# Single and paired replacements in a nanobody against an archaeal endonuclease

The starting design is a nanobody that lies against the strands of an archaeal endonuclease and reaches across to a neighboring helix. All structures and outcomes here are computational predictions, and none comes from an assay.

Target sequence, possibly one domain of the enzyme: MAFFVYMLRCSDGSLYTGYTSDLRRRLEEHKNGRGSRYVRSRLPVYLVHVEGFTRRKDAMKREREIKKLSRKQKKRLAGS

Starting nanobody: QVQLQESGGGLVQPGGSLRLSCAASGSIFTLLLMGWYRQAPGKQREQVATISRSGSINYADSVKGRFTISRDNAKNTVYLQMNSLKPEDTAVYYCNAFRGLLVLEMPQSWGQGTQVTVSS

Here is the predicted structure of the unmutated complex.
């Protein structure tokens, strides 16, 4: 089983963090306006960071860690 | 389009070692995550190891301590050093990558696979 933590750069320059067991499907949902309300209002979005995990708990923990990072720290993960 | 080419598979005795390589080629892009998956006959494909562009690494419990993933960003290549190989490591090993989505639809690419067989 695979789990992913990912970051999107939104149209307003902000960074969105999520986790999923199916990154391709989740990205399609976001791009088609069927993802989170935050992302839907800030299209288009670009995939800028991904980490892979074999356990859901590890992915969930990492998502929470990334969400607590400063904007500057998040930009470093996204390579900006 | 990103194309992934695996190499380094083969037949090896239990306790032996192999090093897999996966080279990425194609359109200008950033490879955000590269990794290795494997599939044995009759089983679901499973994640073995992943490495992000920032260097974050994760291993499946079954290979931790025996396998090492590494990445050469200059060559757009990911490696899997497999030590202390066991018959249960026998599988087709697939390279996988997620790229930055600058324009289009297909963020994920798969290689065609390389066979690893561990048998005496």
């Amino acid at each position: 089983m695979a789990f992913f933590v990912y970051m999107l750069r939104c149209s307003d320059g902000s960074l969105y963090t999520g986790y999923t067991s199916d990154l391709r499907r989740r990205l399609e949902e976001h791009k088609n306006g069927r993802g989170s309300r935050y992302v839907r209002s800030r299209l288009p979005v670009y995939l800028v960071h991904v980490e892979g995990f074999t356990r859901r708990k590890d992915a969930m923990k990492r998502e929470r860690e990334i969400k607590k990072l400063s904007r500057k720290q998040k930009k470093r993960l996204a390579g900006s | 389009q990103v194309q992934l080419q695996e190499s380094g598979g083969g037949l090896v005795q239990p306790g032996g070692s192999l090093r897999l390589s996966c080279a990425a080629s194609g359109s200008i892009f950033t490879l955000l995550l590269m990794g290795w998956y494997r599939q044995a006959p009759g089983k679901q494909r499973e994640q073995v190891a992943t490495i992000s562009r920032s260097g974050s690494i994760n291993y499946a419990d079954s290979v931790k301590g025996r396998f090492t993933i590494s990445r050469d960003n200059a060559k757009n290549t990911v490696y899997l050093q497999m030590n202390s190989l066991k018959p249960e490591d026998t599988a087709v090993y697939y390279c996988n990558a997620f790229r930055g989505l600058l324009v289009l639809e297909m963020p994920q690419s798969w290689g065609q696979g390389t066979q690893v067989t561990v048998s005496s």

Numbering runs sequentially along each chain, without an antibody scheme. In CDR1, binder L32 lies on target L47 through V50, and binder L33 on target F4, V50 and E51. In CDR2, binder T50 and R53 hydrogen-bond to the target backbone at G52 and A78, while framework Q47 does so at target F53. In CDR3, binder F98 rests on target F4 and L23, and binder M106 and P107 meet target R24 and L27, respectively.

Each trial alters the working design, the best so far, and is compared with it. All replacements are in the binder.

## Trial 1: L32M and L101Y

With L32M and L101Y, predicted affinity decreases sharply. Methionine keeps target L47, V48 and V50 but loses H49. In CDR3, Y101 gains a backbone hydrogen bond with target L47, while binder P107 leaves target L27. The lost packing may outweigh the new bond, though neither replacement can be singled out.

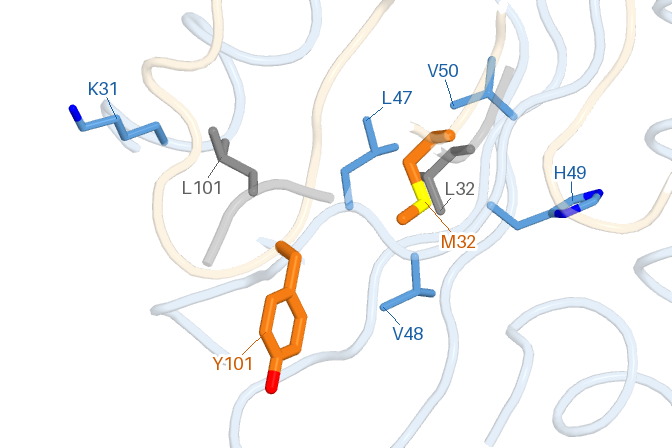
L32M and L101Y near target K31 and L47 through V50, with old side chains gray, new ones orange and target residues blue. Dashes in these pictures mark polar contacts in a single prediction; the text goes by what most predictions agree on, which may be fewer bonds.

## Trial 2: F98Q

F98Q is predicted to be strongly deleterious. Glutamine retains target L23 but loses F4. Binder Q47 and P107 also lose packing, although binder S56 gains a hydrogen bond to target E51. A polar amide probably suits this hydrophobic patch poorly.

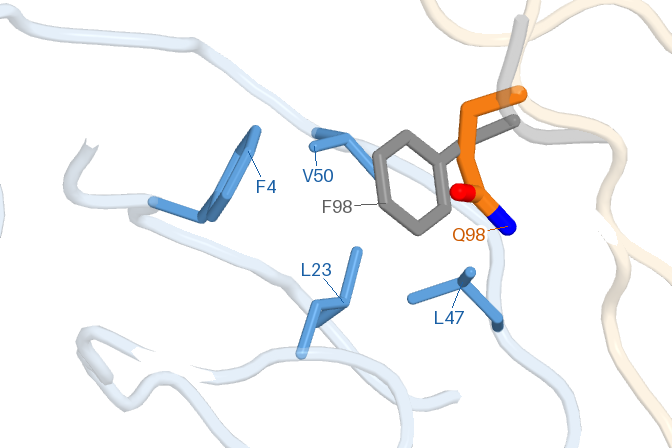
F98Q with target F4, L23, L47 and V50.

## Trial 3: L33F and Q108W

The variant with L33F and Q108W ranks far lower. It has no reliable modelled pose, so its contacts are unknown. Q108, in CDR3, has no consistent contact to lose, whereas a ring replacing L33 might crowd target F4 and V50.

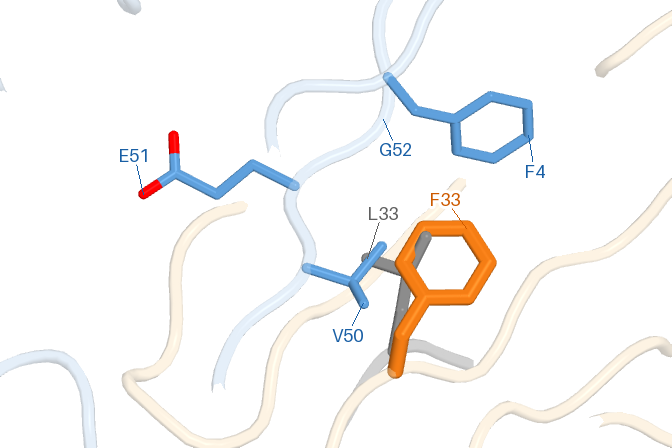
L33F with target F4, V50, E51 and G52.

## Trial 4: L33E and E105R

Together, L33E and E105R are predicted to diminish binding greatly. Again the placement is uncertain. Glutamate would put a charge on hydrophobic surface near target E51, a plausible penalty, but the charge reversal at CDR3 position 105, which has no stable contact beforehand, may also contribute.

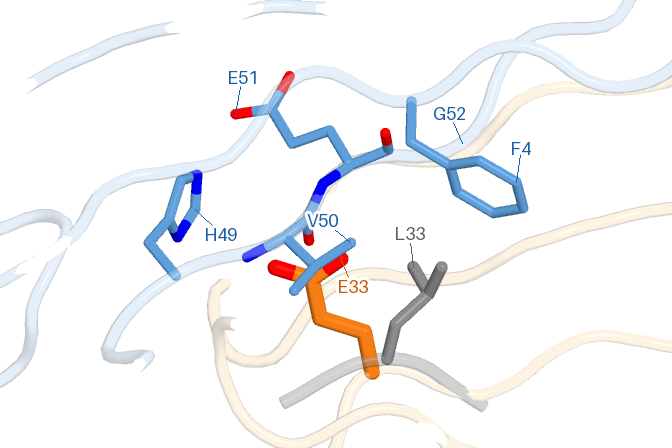
L33E, overlaid on the earlier design's pose, with target F4 and H49 through G52.

## Trial 5: R53Q and F98W

Combining R53Q with F98W is predicted to be neutral. Glutamine gives up the hydrogen bond to the backbone of target A78. Tryptophan keeps target L23 and trades F4 for R24 and L27 on the helix. Both replacements may be tolerated, or their effects may cancel.

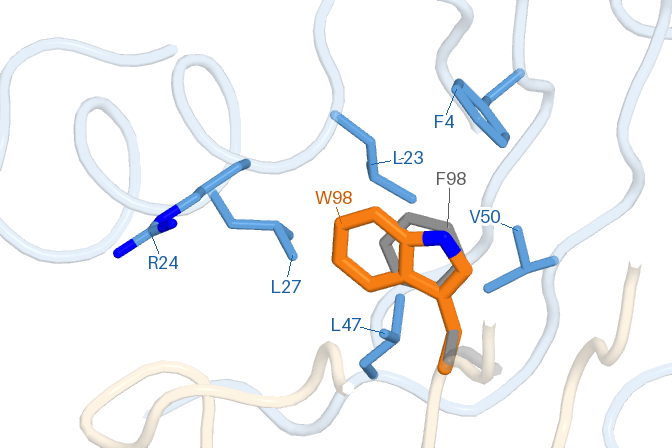
F98W with target F4, L23, R24, L27, L47 and V50.

## Trial 6: L32A and S56D

The design carrying L32A and S56D is expected to be a much weaker binder. No dependable pose emerges. Alanine removes most of the side chain that covers target L47 through V50, and aspartate brings negative charge to a CDR2 position touching target E51. Either could be costly.

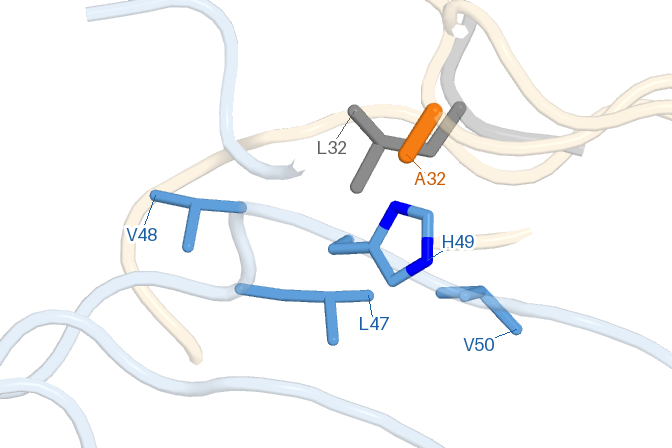
L32A with target L47, V48, H49 and V50.

## Trial 7: V103G

V103G ranks lower. This CDR3 valine has no persistent target contact, and glycine actually adds a backbone hydrogen bond to target K31. The contacts do not explain the decline, though glycine may make the loop too flexible.

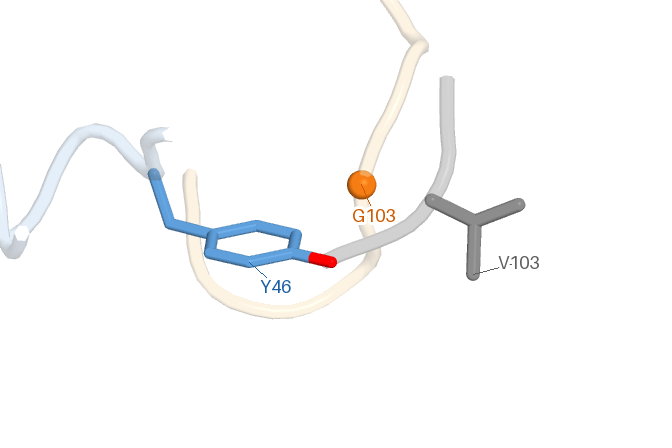
V103G with target Y46.

## Trial 8: S56D

S56D alone leaves predicted affinity about the same. Aspartate still touches target E51, now with like charges close together, but also forms a salt bridge with target R62. Repulsion and attraction may balance. This points to L32A as the likely cause of the loss in trial 6.

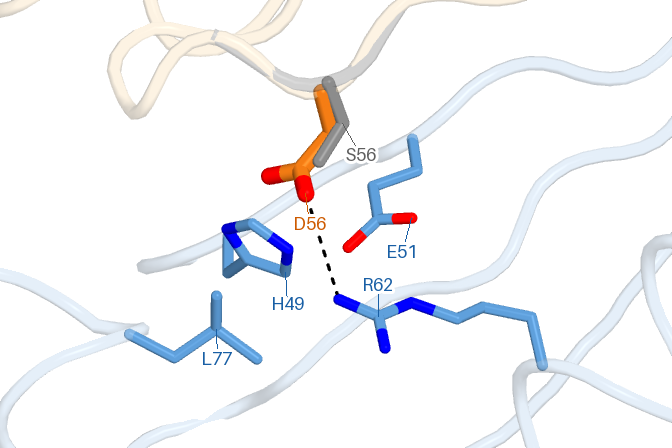
S56D with target H49, E51, R62 and L77.

## Trial 9: L33I

Predicted affinity falls steeply with L33I. The model no longer settles on a trustworthy pose. Isoleucine matches leucine in size and hydrophobicity but branches closer to the backbone, suggesting that the fit against target F4, V50 and E51 depends on shape.

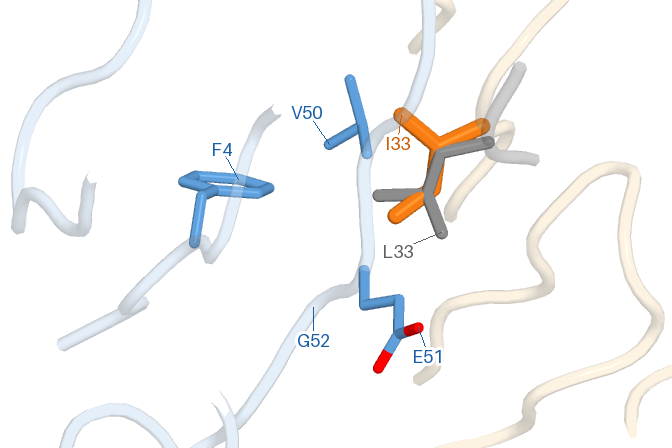
L33I with target F4, V50, E51 and G52.

## Trial 10: L33E and R53F

Pairing L33E with R53F is predicted to be highly deleterious. The pose is unresolved. Phenylalanine cannot offer arginine's side-chain hydrogen bonding, but the contact with target A78 also disappears in neutral trial 5. L33E, shared with trial 4, is therefore the likelier cause.

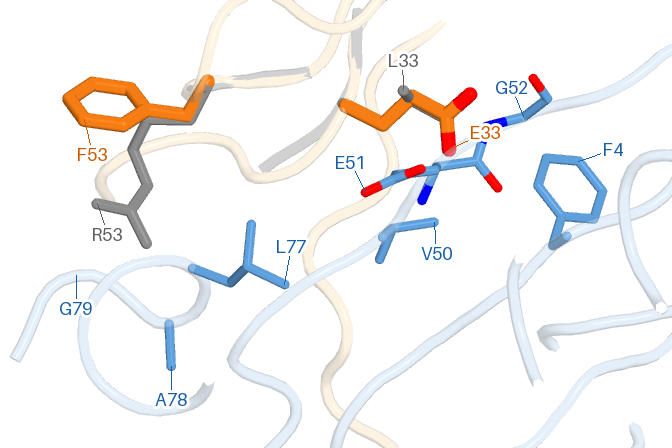
R53F and L33E, overlaid on the earlier design's pose, with target F4, V50 through G52 and L77 through G79.

## Trial 11: L102E

L102E ranks about level with the working design. In CDR3, leucine only grazes target Y46, and glutamate lies more fully against it. This peripheral position probably leaves the charge exposed to water. The replacement is not kept.

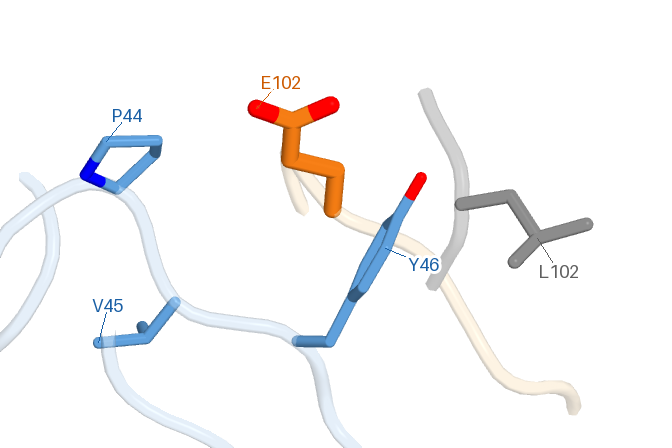
L102E with target P44, V45 and Y46.

## Trial 12: S54D

S54D is predicted to diminish binding. The CDR2 serine brushes target H49 and L77. Aspartate rests on L77, and binder S52 gains a hydrogen bond to the backbone of target V50, but the new charge sits near target E51. Unlike D56, it has no salt bridge to offset the likely repulsion.

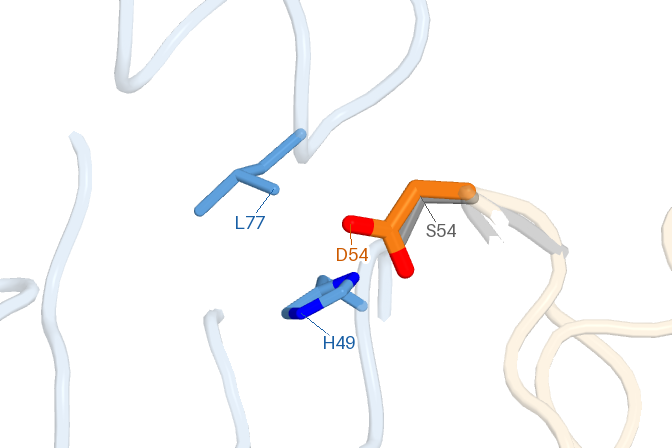
S54D with target H49 and L77.

## Trial 13: S56N and F98I

With S56N and F98I, predicted affinity increases. Asparagine maintains contact with target E51 without adding charge. Isoleucine keeps target F4 and L23 and adds V50, while binder Q47 loses target A2. Fuller coverage of the hydrophobic patch may explain the gain, although the replacements are not tested separately. Both enter the working design.

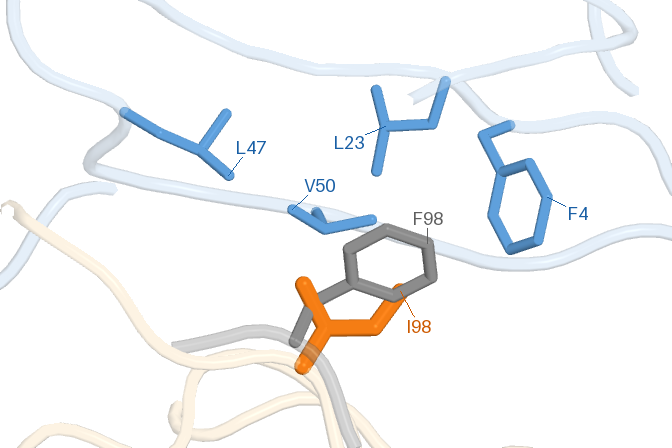
F98I with target F4, L23, L47 and V50.

## Trial 14: L32F

The L32F variant is expected to be a far weaker binder. Phenylalanine retains target L47, V48 and V50 but loses H49, as methionine does in trial 1. Hydrophobicity is apparently not enough, and leucine's compact fork may fit this strand better.

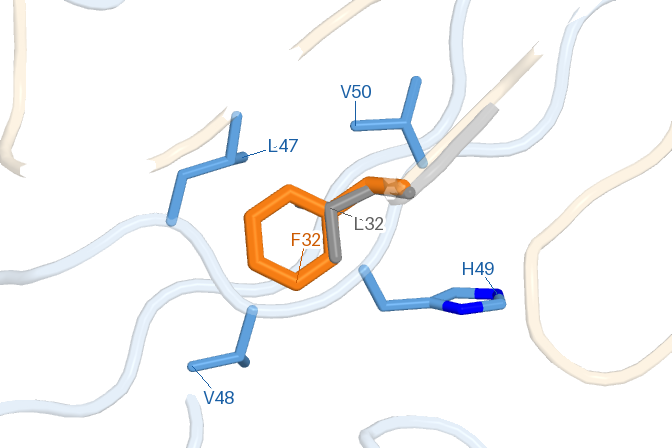
L32F with target L47, V48, H49 and V50.

## Trial 15: N58A and L101F

N58A with L101F ranks lower. In the current working design, N58 of CDR2 hydrogen-bonds to the backbone of target G52, and L101 shares a backbone hydrogen bond with target L47. Both bonds disappear. Alanine still touches target F53, and phenylalanine meets target L27 and L47, but this packing seems insufficient compensation.

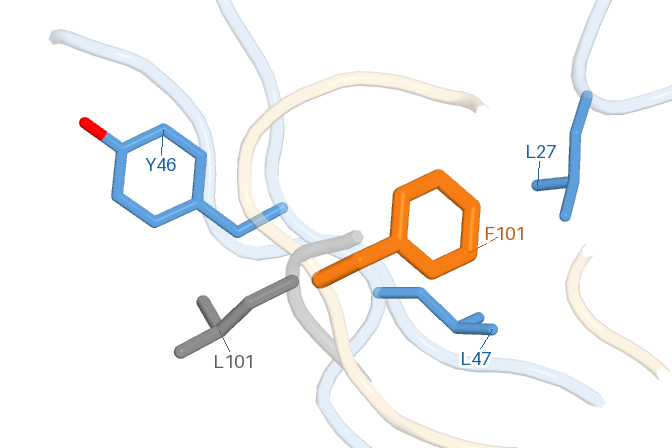
L101F with target L27, Y46 and L47.

## Trial 16: L33P and S52G

L33P and S52G together bring a large decrease in predicted affinity. No convincing pose remains. Proline would shorten the side chain facing target F4 and constrain CDR1. Glycine removes a CDR2 side chain that skims target H49 through E51. The result fits the earlier sensitivity of position 33 without isolating it.

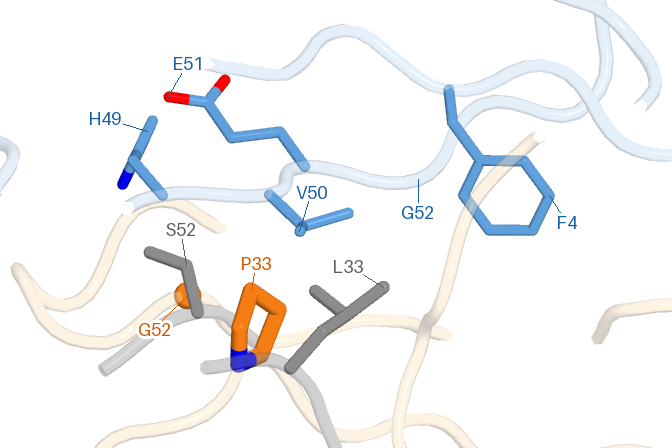
L33P and S52G, overlaid on the earlier design's pose, with target F4 and H49 through G52.

## Trial 17: S54A and V103Y

S54A and V103Y are jointly predicted to boost binding. Alanine, like serine, only lightly touches target H49 and L77. Valine by now grazes target L27 and L47, whereas tyrosine finds no lasting contact. The contacts offer no explanation for the gain. Both replacements are carried forward.

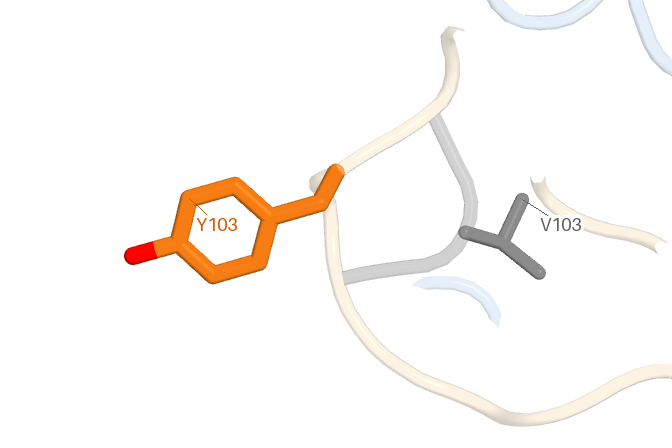
V103Y, with the old binder overlaid on the new pose and no target residue close enough to draw.

## Trial 18: L32M and T50D

The combination of L32M and T50D ranks much lower. Its pose cannot be assigned with confidence. Methionine again replaces the leucine on the target strand, while aspartate puts a charge where threonine touches target G52 and bonds to its backbone. Their separate effects are unknown.

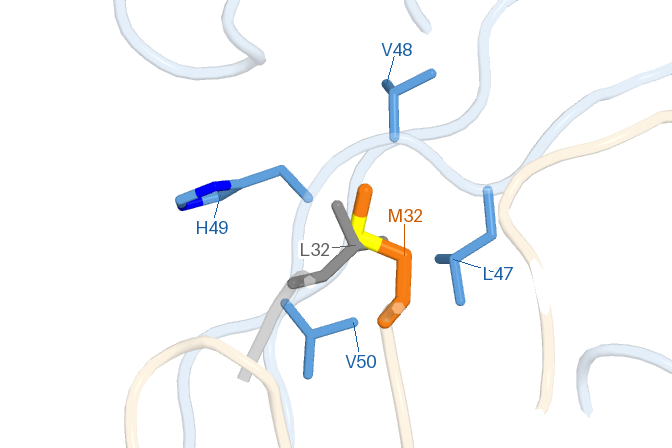
L32M with target L47, V48, H49 and V50.

## Trial 19: P107E

P107E is predicted to be beneficial. Proline at this stage has only glancing contact with target R24 and L27, and glutamate makes no consistent contact. Elsewhere, binder L104 gains target L8, binder M106 forms a backbone hydrogen bond to target R24, and binder Q47 settles against target F53. Removing proline may let CDR3 reseat itself. Binder L32 loses target H49 here too, so that loss alone is unlikely to explain trials 1 and 14. P107E joins the working design.

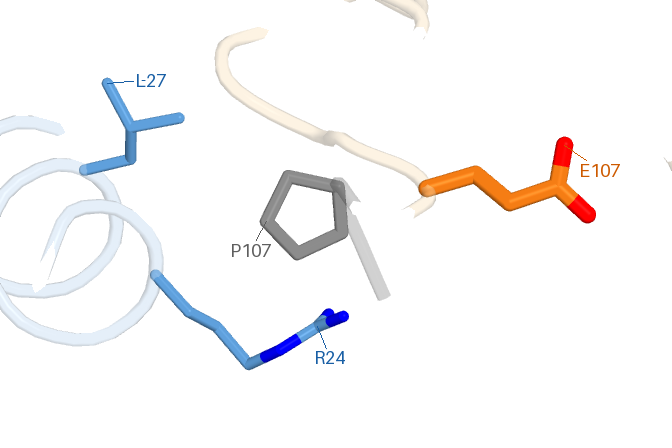
P107E with target R24 and L27.

## The design with S54A, S56N, F98I, V103Y and P107E

The best design overall carries these five replacements and ranks far higher than the start.

Final sequence: QVQLQESGGGLVQPGGSLRLSCAASGSIFTLLLMGWYRQAPGKQREQVATISRAGNINYADSVKGRFTISRDNAKNTVYLQMNSLKPEDTAVYYCNAIRGLLYLEMEQSWGQGTQVTVSS

Its interface is modelled with confidence. Binder A54 now rests on target L77, and binder Y103 on target P44. Binder D61 and E105 form salt bridges with target R55 and K31, respectively, although like charges also lie nearby.

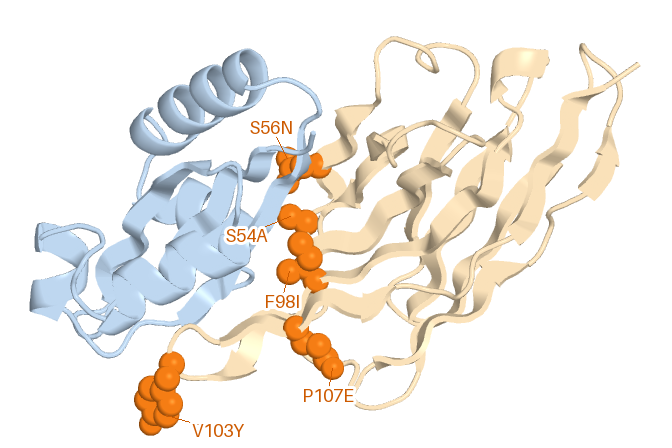
The final complex, with the target pale blue, the binder pale orange and side chains that differ from the start as orange spheres.

## What the predictions favor for this target

The interface centers on binder positions 32, 33 and 98, which cover target F4, L23, L47, V48 and V50. The predictions favor leucine at both 32 and 33, where even other hydrophobic side chains fare poorly. At 98 they favor a hydrophobic residue, with isoleucine in the best design, and disfavor glutamine.

Around this core, they support keeping binder Q47, T50 and N58, which hydrogen-bond to the target backbone at G52 and F53, though none is tested alone. Near target E51, small uncharged residues at binder 54 and 56 appear suitable, and an acid without a positive partner is best avoided. In CDR3, the predictions disfavor glycine at 103 and prefer glutamate to proline at 107, apparently because this lets neighboring L104 and M106 engage the target more fully.